Q: The target is a DUF559 domain-containing protein from Microlunatus elymi: MGSSGPFGTPSPTSNVWVRTANGGYPVDILFRRERVIVEFDGYAYHSDRAAFERDRARRNELVLAGYTVLNFTWAQLCDRPEWVINCIRRALGR

The starting design is an 89-residue minibinder: MDIEKKKKKNRKELKRILRVLDRLIKLLKSMKKNGGGDEEVDEFIVILKVYDKKIQRAMKKGENPKDIIKDFKSLLILVVIFLVVKKPN

Structure prediction before any mutation:
Amino acid sequence: MGSSGPFGTPSPTSNVWVRTANGGYPVDILFRRERVIVEFDGYAYHSDRAAFERDRARRNELVLAGYTVLNFTWAQLCDRPEWVINCIRRALGR
Amino acid sequence: MDIEKKKKKNRKELKRILRVLDRLIKLLKSMKKNGGGDEEVDEFIVILKVYDKKIQRAMKKGENPKDIIKDFKSLLILVVIFLVVKKPN
Repeated sequence: MGSSGPFGTPSPTSNVWVRTANGGYPVDILFRRERVIVEFDGYAYHSDRAAFERDRARRNELVLAGYTVLNFTWAQLCDRPEWVINCIRRALGR
Repeated sequence: MDIEKKKKKNRKELKRILRVLDRLIKLLKSMKKNGGGDEEVDEFIVILKVYDKKIQRAMKKGENPKDIIKDFKSLLILVVIFLVVKKPN
């Protein structure tokens, strides 16, 4: 299952680097022109309080850098795919 | 957890994946009927149908869904992004 989709469409790939005041962070999906970041939480969730706090700080830095940050769980993606699509479209101004 | 409970849990997760897969196929087919039919839509439908068969086979056997989830997540994201960027009238 390669990273390429049908020709002419964006392909989600592994971490895309986004610069911030504190250096930068990898993100799951970047719509660069619209400055929209989309992330999908994994099947398993993260574990400790320090990791949670770092993730909150990371998201704040991305927002302060001018990005809209959307995060969806695996359950949301599986149970409400049309809603996920519409959320992303709204963020893109479409 | 015994083998039968594990298989039941596996089938439940595979059924969840099958449901989202079927909904995506329906969305793509709807786009095709509304004049959005191009080669990319057809290609995604073909790929999703291949996964449909793979998931149904795994569900009969109660197989661990871990590998299917890994492969399907990437495909699911690609289809979702395609649907996001492809504008219906």

Where do they meet?

A: Binder helix 1 lies along target W74, C78, D79 and P81. Helix 3 shares target W74 and covers a hydrophobic patch including target I29, F40, L77, I85 and I88. All structures and binding effects here are predicted, not measured.

Q: Mutations are in the binder, and the parent is the best design so far. Is R16Y/I17R/L78V worth keeping? R16 salt-bridges target D79, I17 touches target W74, and L78 meets target S11 and P12.

A: Not especially; predicted binding barely changes, so the parent stays. The binder shifts, and Y16 hydrogen-bonds to the backbone of target W74 and A75, perhaps offsetting contacts lost at R17 and V78.

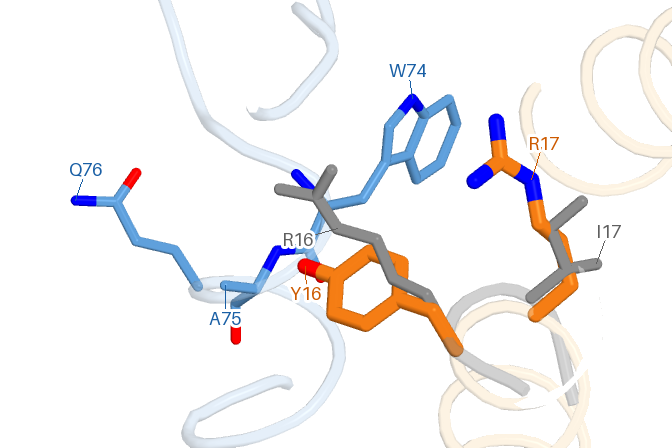
R16Y/I17R near target W74 and A75, with the old binder overlaid on the new pose, old side chains gray, new ones orange and target residues blue. Throughout, dashed lines are the polar contacts of just the one model drawn; the text counts only contacts that most of the models share.

Q: R23 bonds to target E82 and the D79 backbone, while L24 and E40 graze the target. How well does R23F/L24K/E40D bind?

A: Probably far less well. No reliable pose emerges, so contacts cannot explain the drop.

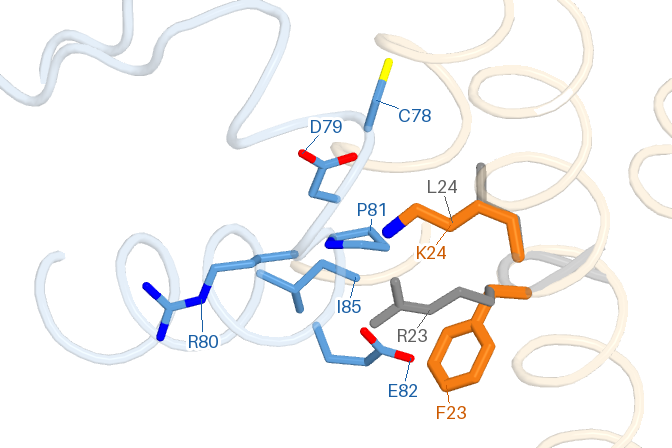
R23F/L24K overlaid on the parent's pose, near target D79, P81 and E82.

Q: How does E40W/Y51F/V84W compare? E40 grazes target T9, Y51 lacks steady contact, and V84 meets target I85, I88 and R89.

A: Predicted affinity falls far short, with no dependable pose. Tryptophan may be too large at 84, though that mutation is not isolated.

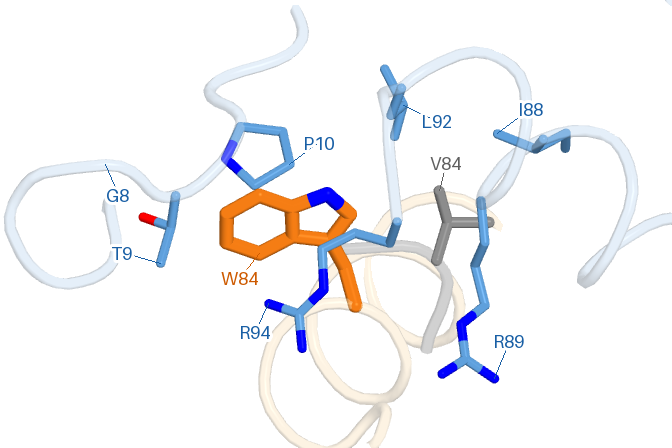
V84W near target I88, R89 and L92.

Q: I17 touches target W74, L83 target I85 and R89, and V85 target P10. Is I17L/L83F/V85P worth adopting?

A: No, predicted binding declines sharply and placement is uncertain. Proline might distort the end of helix 3.

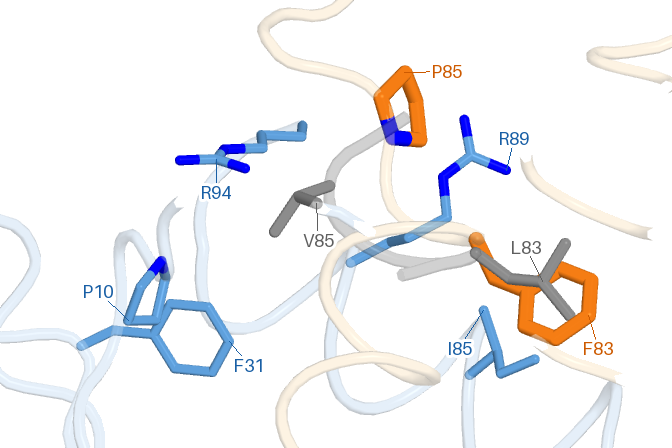
L83F/V85P near target P10, I85 and R89.

Q: L27 touches target E82, I77 meets target I29 and F40, and Y51 has no partner. How well does L27K/Y51S/I77K bind?

A: Probably about as well as before. K77 salt-bridges target D28 while K27 loses contact, possibly an even trade.

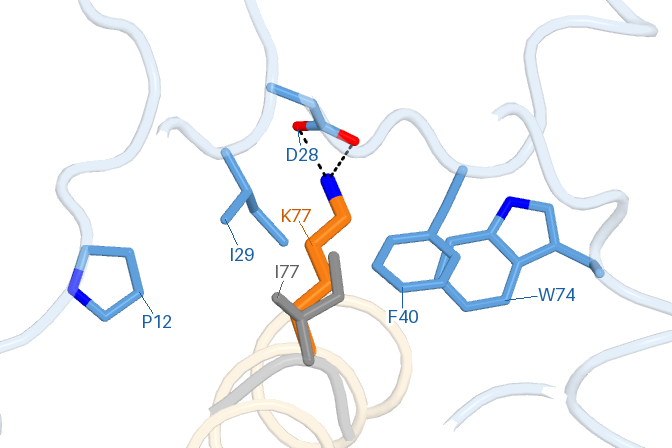
I77K near target D28, I29 and F40.

Q: How does L76F/I81F/L83I compare? L76 touches target W74 and L77; I81, target P10, I29 and F31; L83, target I85 and R89.

A: It closely matches the parent in predicted affinity. In a shifted pose, F76 reaches target F40 and I85, perhaps compensating as F81 moves to target F7 and I83 nearly disengages.

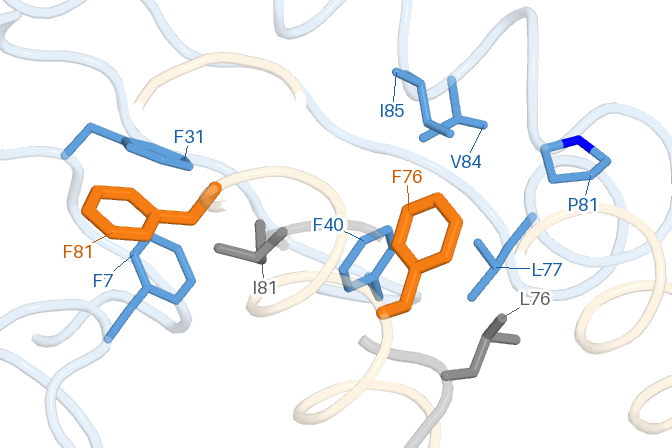
L76F/I81F near target F7, F40 and L77.

Q: Is L27K/I77K/L78Q worth keeping? L27 touches target E82; I77, target I29 and F40; L78, target S11 and P12.

A: Yes, predicted binding improves, and this becomes the parent. K77 pairs with target D28 and retains target F40, K27 disengages, and Q78 brushes target F7. Lysine plausibly suits an acid beside a hydrophobic patch, but both lysines brought no gain alongside Y51S, so adding Q78 or retaining Y51 may matter.

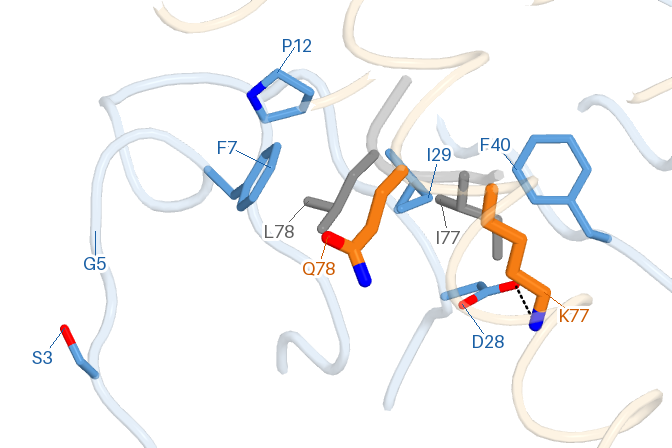
I77K/L78Q near target F7, D28 and F40.

Q: R23 holds target D79 and E82, V80 touches target L77, and I81 meets target P12, I29, F31 and F40. How well does R23L/V80W/I81L bind?

A: Probably much less well, with no trustworthy pose. W80 could crowd the hydrophobic patch.

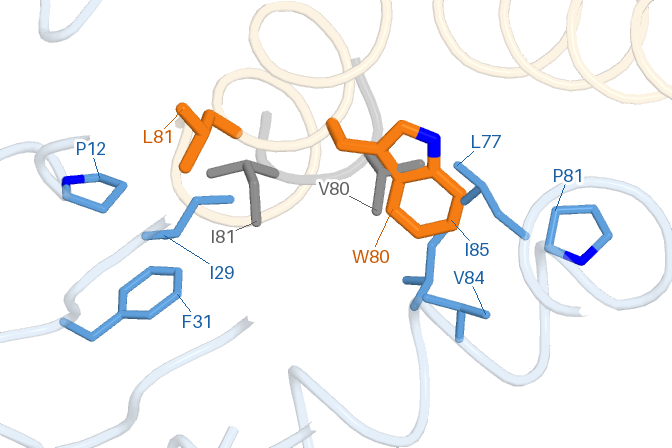
V80W/I81L near target I29, F31 and L77.

Q: How does R23K/K73R/L76S compare? R23 salt-bridges target E82, K73 salt-bridges target D41, and L76 rests against target W74 and L77.

A: It is predicted to fall short. R73 keeps its bridge, but K23 forms none and S76 hardly reaches its neighbors. Either loss could contribute.

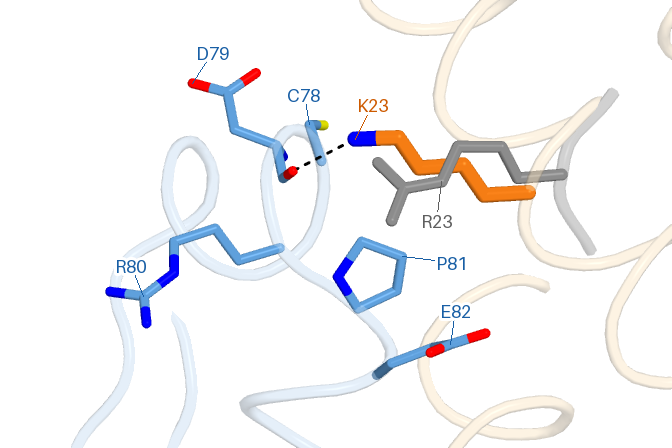
R23K near target D79, P81 and E82.

Q: L24 grazes target P81, K73 pairs with target D41, and K86's backbone bonds to target R89. Is L24Y/K73I/K86E worth adopting?

A: No, predicted binding drops steeply. Y24 rests on target P81, but I73 forfeits the salt bridge and E86 disengages; those polar losses may outweigh the packing.

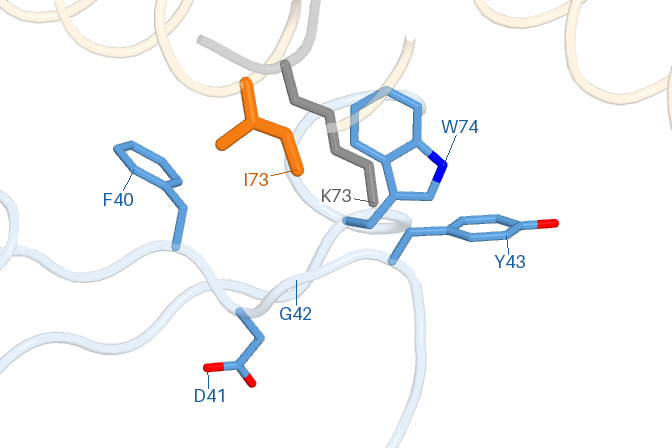
K73I near target D41, G42 and W74.

Q: R23 pairs with target E82, E40 with target T9, and K77 with target D28. After R23E/E40K/K77E, how well does it bind?

A: Probably about as well, although all three pairings vanish. K27 now bridges to target E82, perhaps easing repulsion from E23, and E77 still touches target F40.

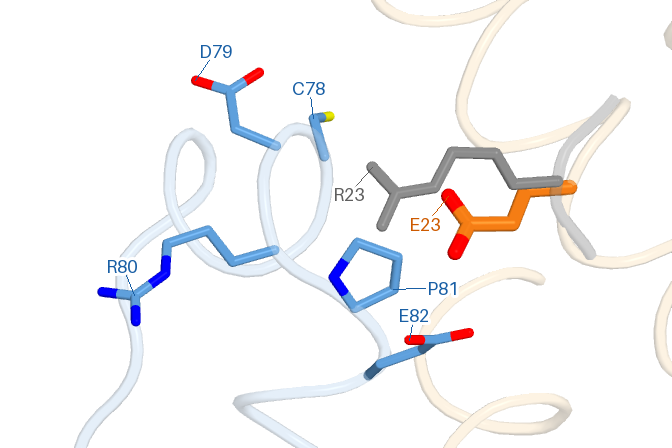
R23E near target D79 and E82.

Q: E13 hydrogen-bonds to target W74, which F72 and L76 also touch. How does E13K/F72Y/L76I compare?

A: Its predicted affinity is lower. K13 loses contact, while Y72 and I76 keep their partners. The lost bond or altered packing could be responsible.

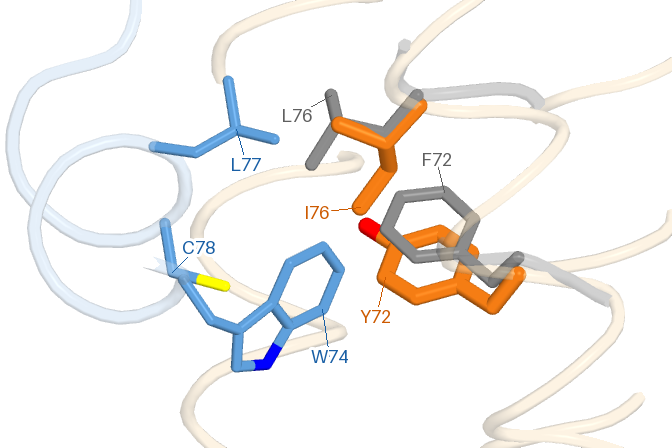
F72Y/L76I near target W74 and L77.

Q: Is E39W/K77W/P88D worth keeping? E39 has no steady partner, K77 meets target D28 and F40, and P88 grazes target R89.

A: No, modelled binding declines. W39 reaches target P6 and F7, W77 trades the salt bridge for hydrophobic contacts, and D88 disengages. Added packing apparently is not enough.

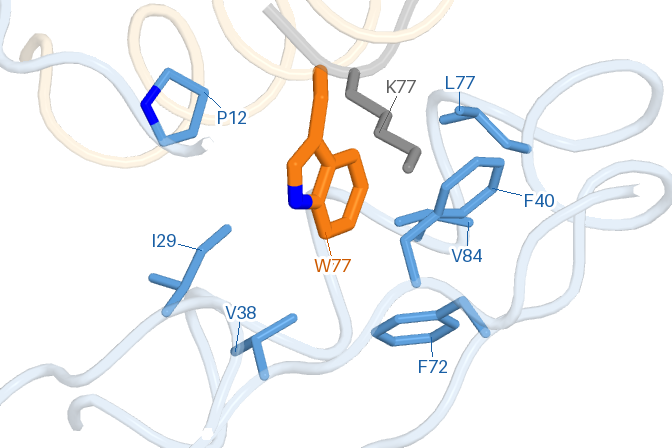
K77W near target I29, V38 and F40.

Q: E13 bonds to target W74, L24 grazes target P81, and K77 pairs with target D28. How well does E13V/L24W/K77H bind?

A: Probably much as before. The binder shifts, V13 disengages and H77 touches target D28 without a salt bridge. W24 may compensate by bonding to the backbone of target L77.

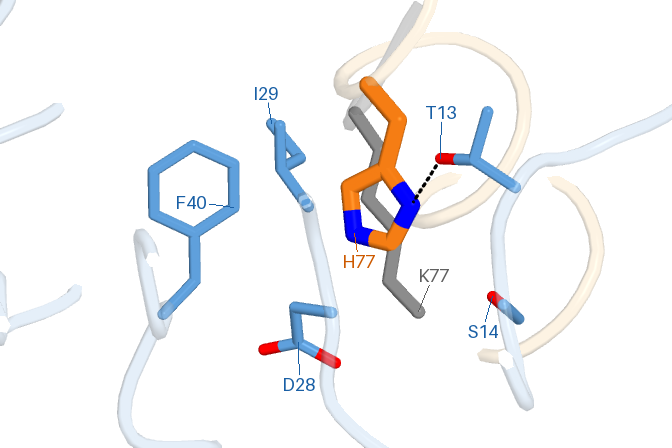
K77H near target D28 and F40, with the parent overlaid on the new pose.

Q: How does V20T/R23H/E43Q compare? V20 touches target C78 and P81; R23, target D79, P81 and E82; E43, target F7.

A: It is predicted to match the parent closely. T20 hydrogen-bonds to target C78's backbone and H23 to target E82, perhaps balancing lost packing, including Q43's.

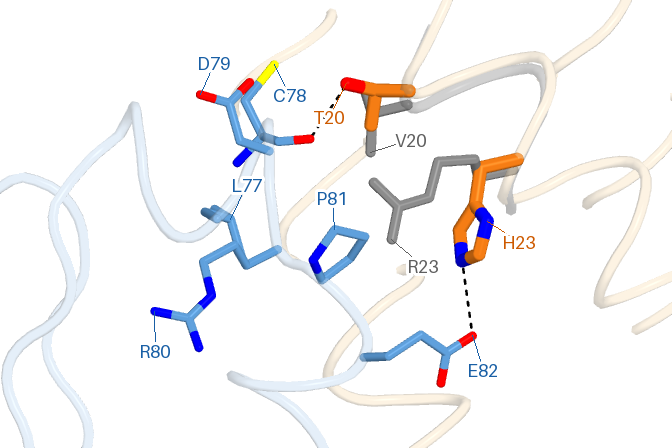
V20T/R23H near target C78 and E82.

Q: I17 touches target W74; V20, target C78 and P81; V84, target I85, I88 and R89. Is I17D/V20I/V84F worth adopting?

A: No, predicted binding is far weaker, without a credible pose. Burying a charge at 17 or adding bulk at 84 might be responsible.

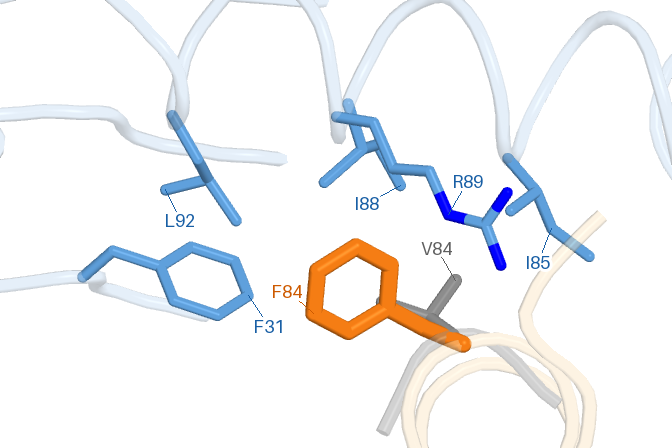
V84F near target F31, I85 and I88.

Q: V20 meets target C78 and P81, E40 bonds to target T9, and K77 pairs with target D28. How well does V20Y/E40I/K77Y bind?

A: Probably less well. Y20 meets target A75 and C78, I40 disengages, and Y77 hydrogen-bonds to target D28. The pose shifts and R16 loses its bridge to target D79, possibly to accommodate the rings.

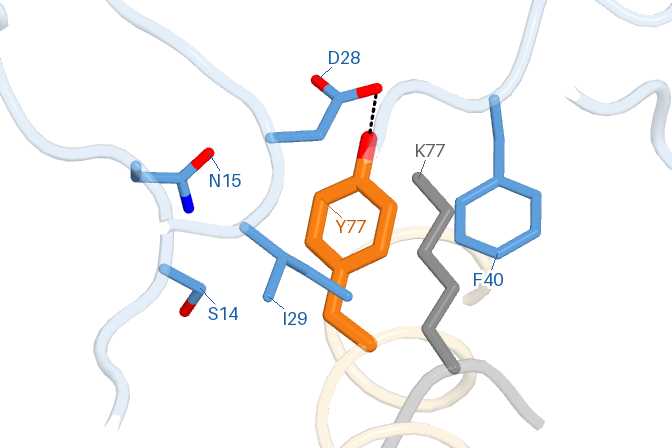
K77Y near target D28, I29 and F40.

Q: How does I17Y/V20L/K73R compare? I17 touches target W74; V20, target C78 and P81; K73, target D41 and W74.

A: It outperforms the parent in predicted affinity and replaces it. Y17 lies against target C78, L20 additionally reaches target L77, and R73 keeps only target W74. Fuller packing around target C78 may explain the gain, though no mutation is isolated.

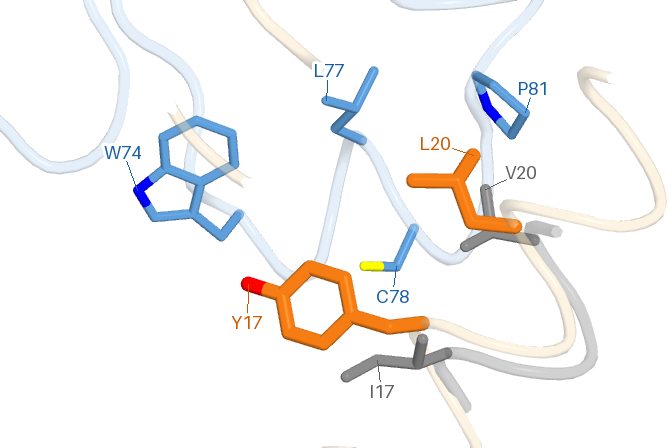
I17Y/V20L near target L77, C78 and P81.

Q: Which design is best overall?

A: The one carrying I17Y/V20L/L27K/K73R/I77K/L78Q, predicted to bind far better than the start, with a confidently modelled interface: MDIEKKKKKNRKELKRYLRLLDRLIKKLKSMKKNGGGDEEVDEFIVILKVYDKKIQRAMKKGENPKDIIKDFRSLLKQVVIFLVVKKPN

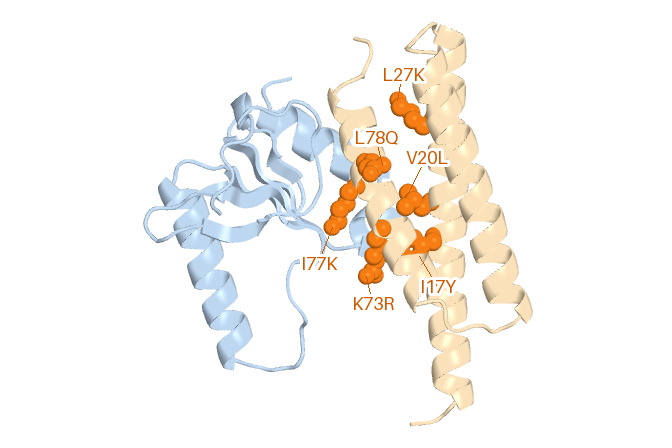
The final complex, with the target pale blue, the binder pale orange and mutated side chains as orange spheres.

Q: What does this target want from a binder?

A: On helix 1, the predictions favor Y17 and L20 packed around target C78, flanked by R16 and R23 engaging target D79. Position 23 tolerates some other polar residues.

On helix 3, they favor moderate aliphatic side chains at 76, 80, 81, 83 and 84 over the hydrophobic patch, and a long basic residue at 73 against target W74. Lysine suits 77 beside target D28, though its salt bridge appears dispensable.

They disfavor designs with aromatics at 84, hydrophobic residues at 23, tryptophan at 80, or tryptophan or tyrosine at 77. These mutations all come with others, so each warning is an inference.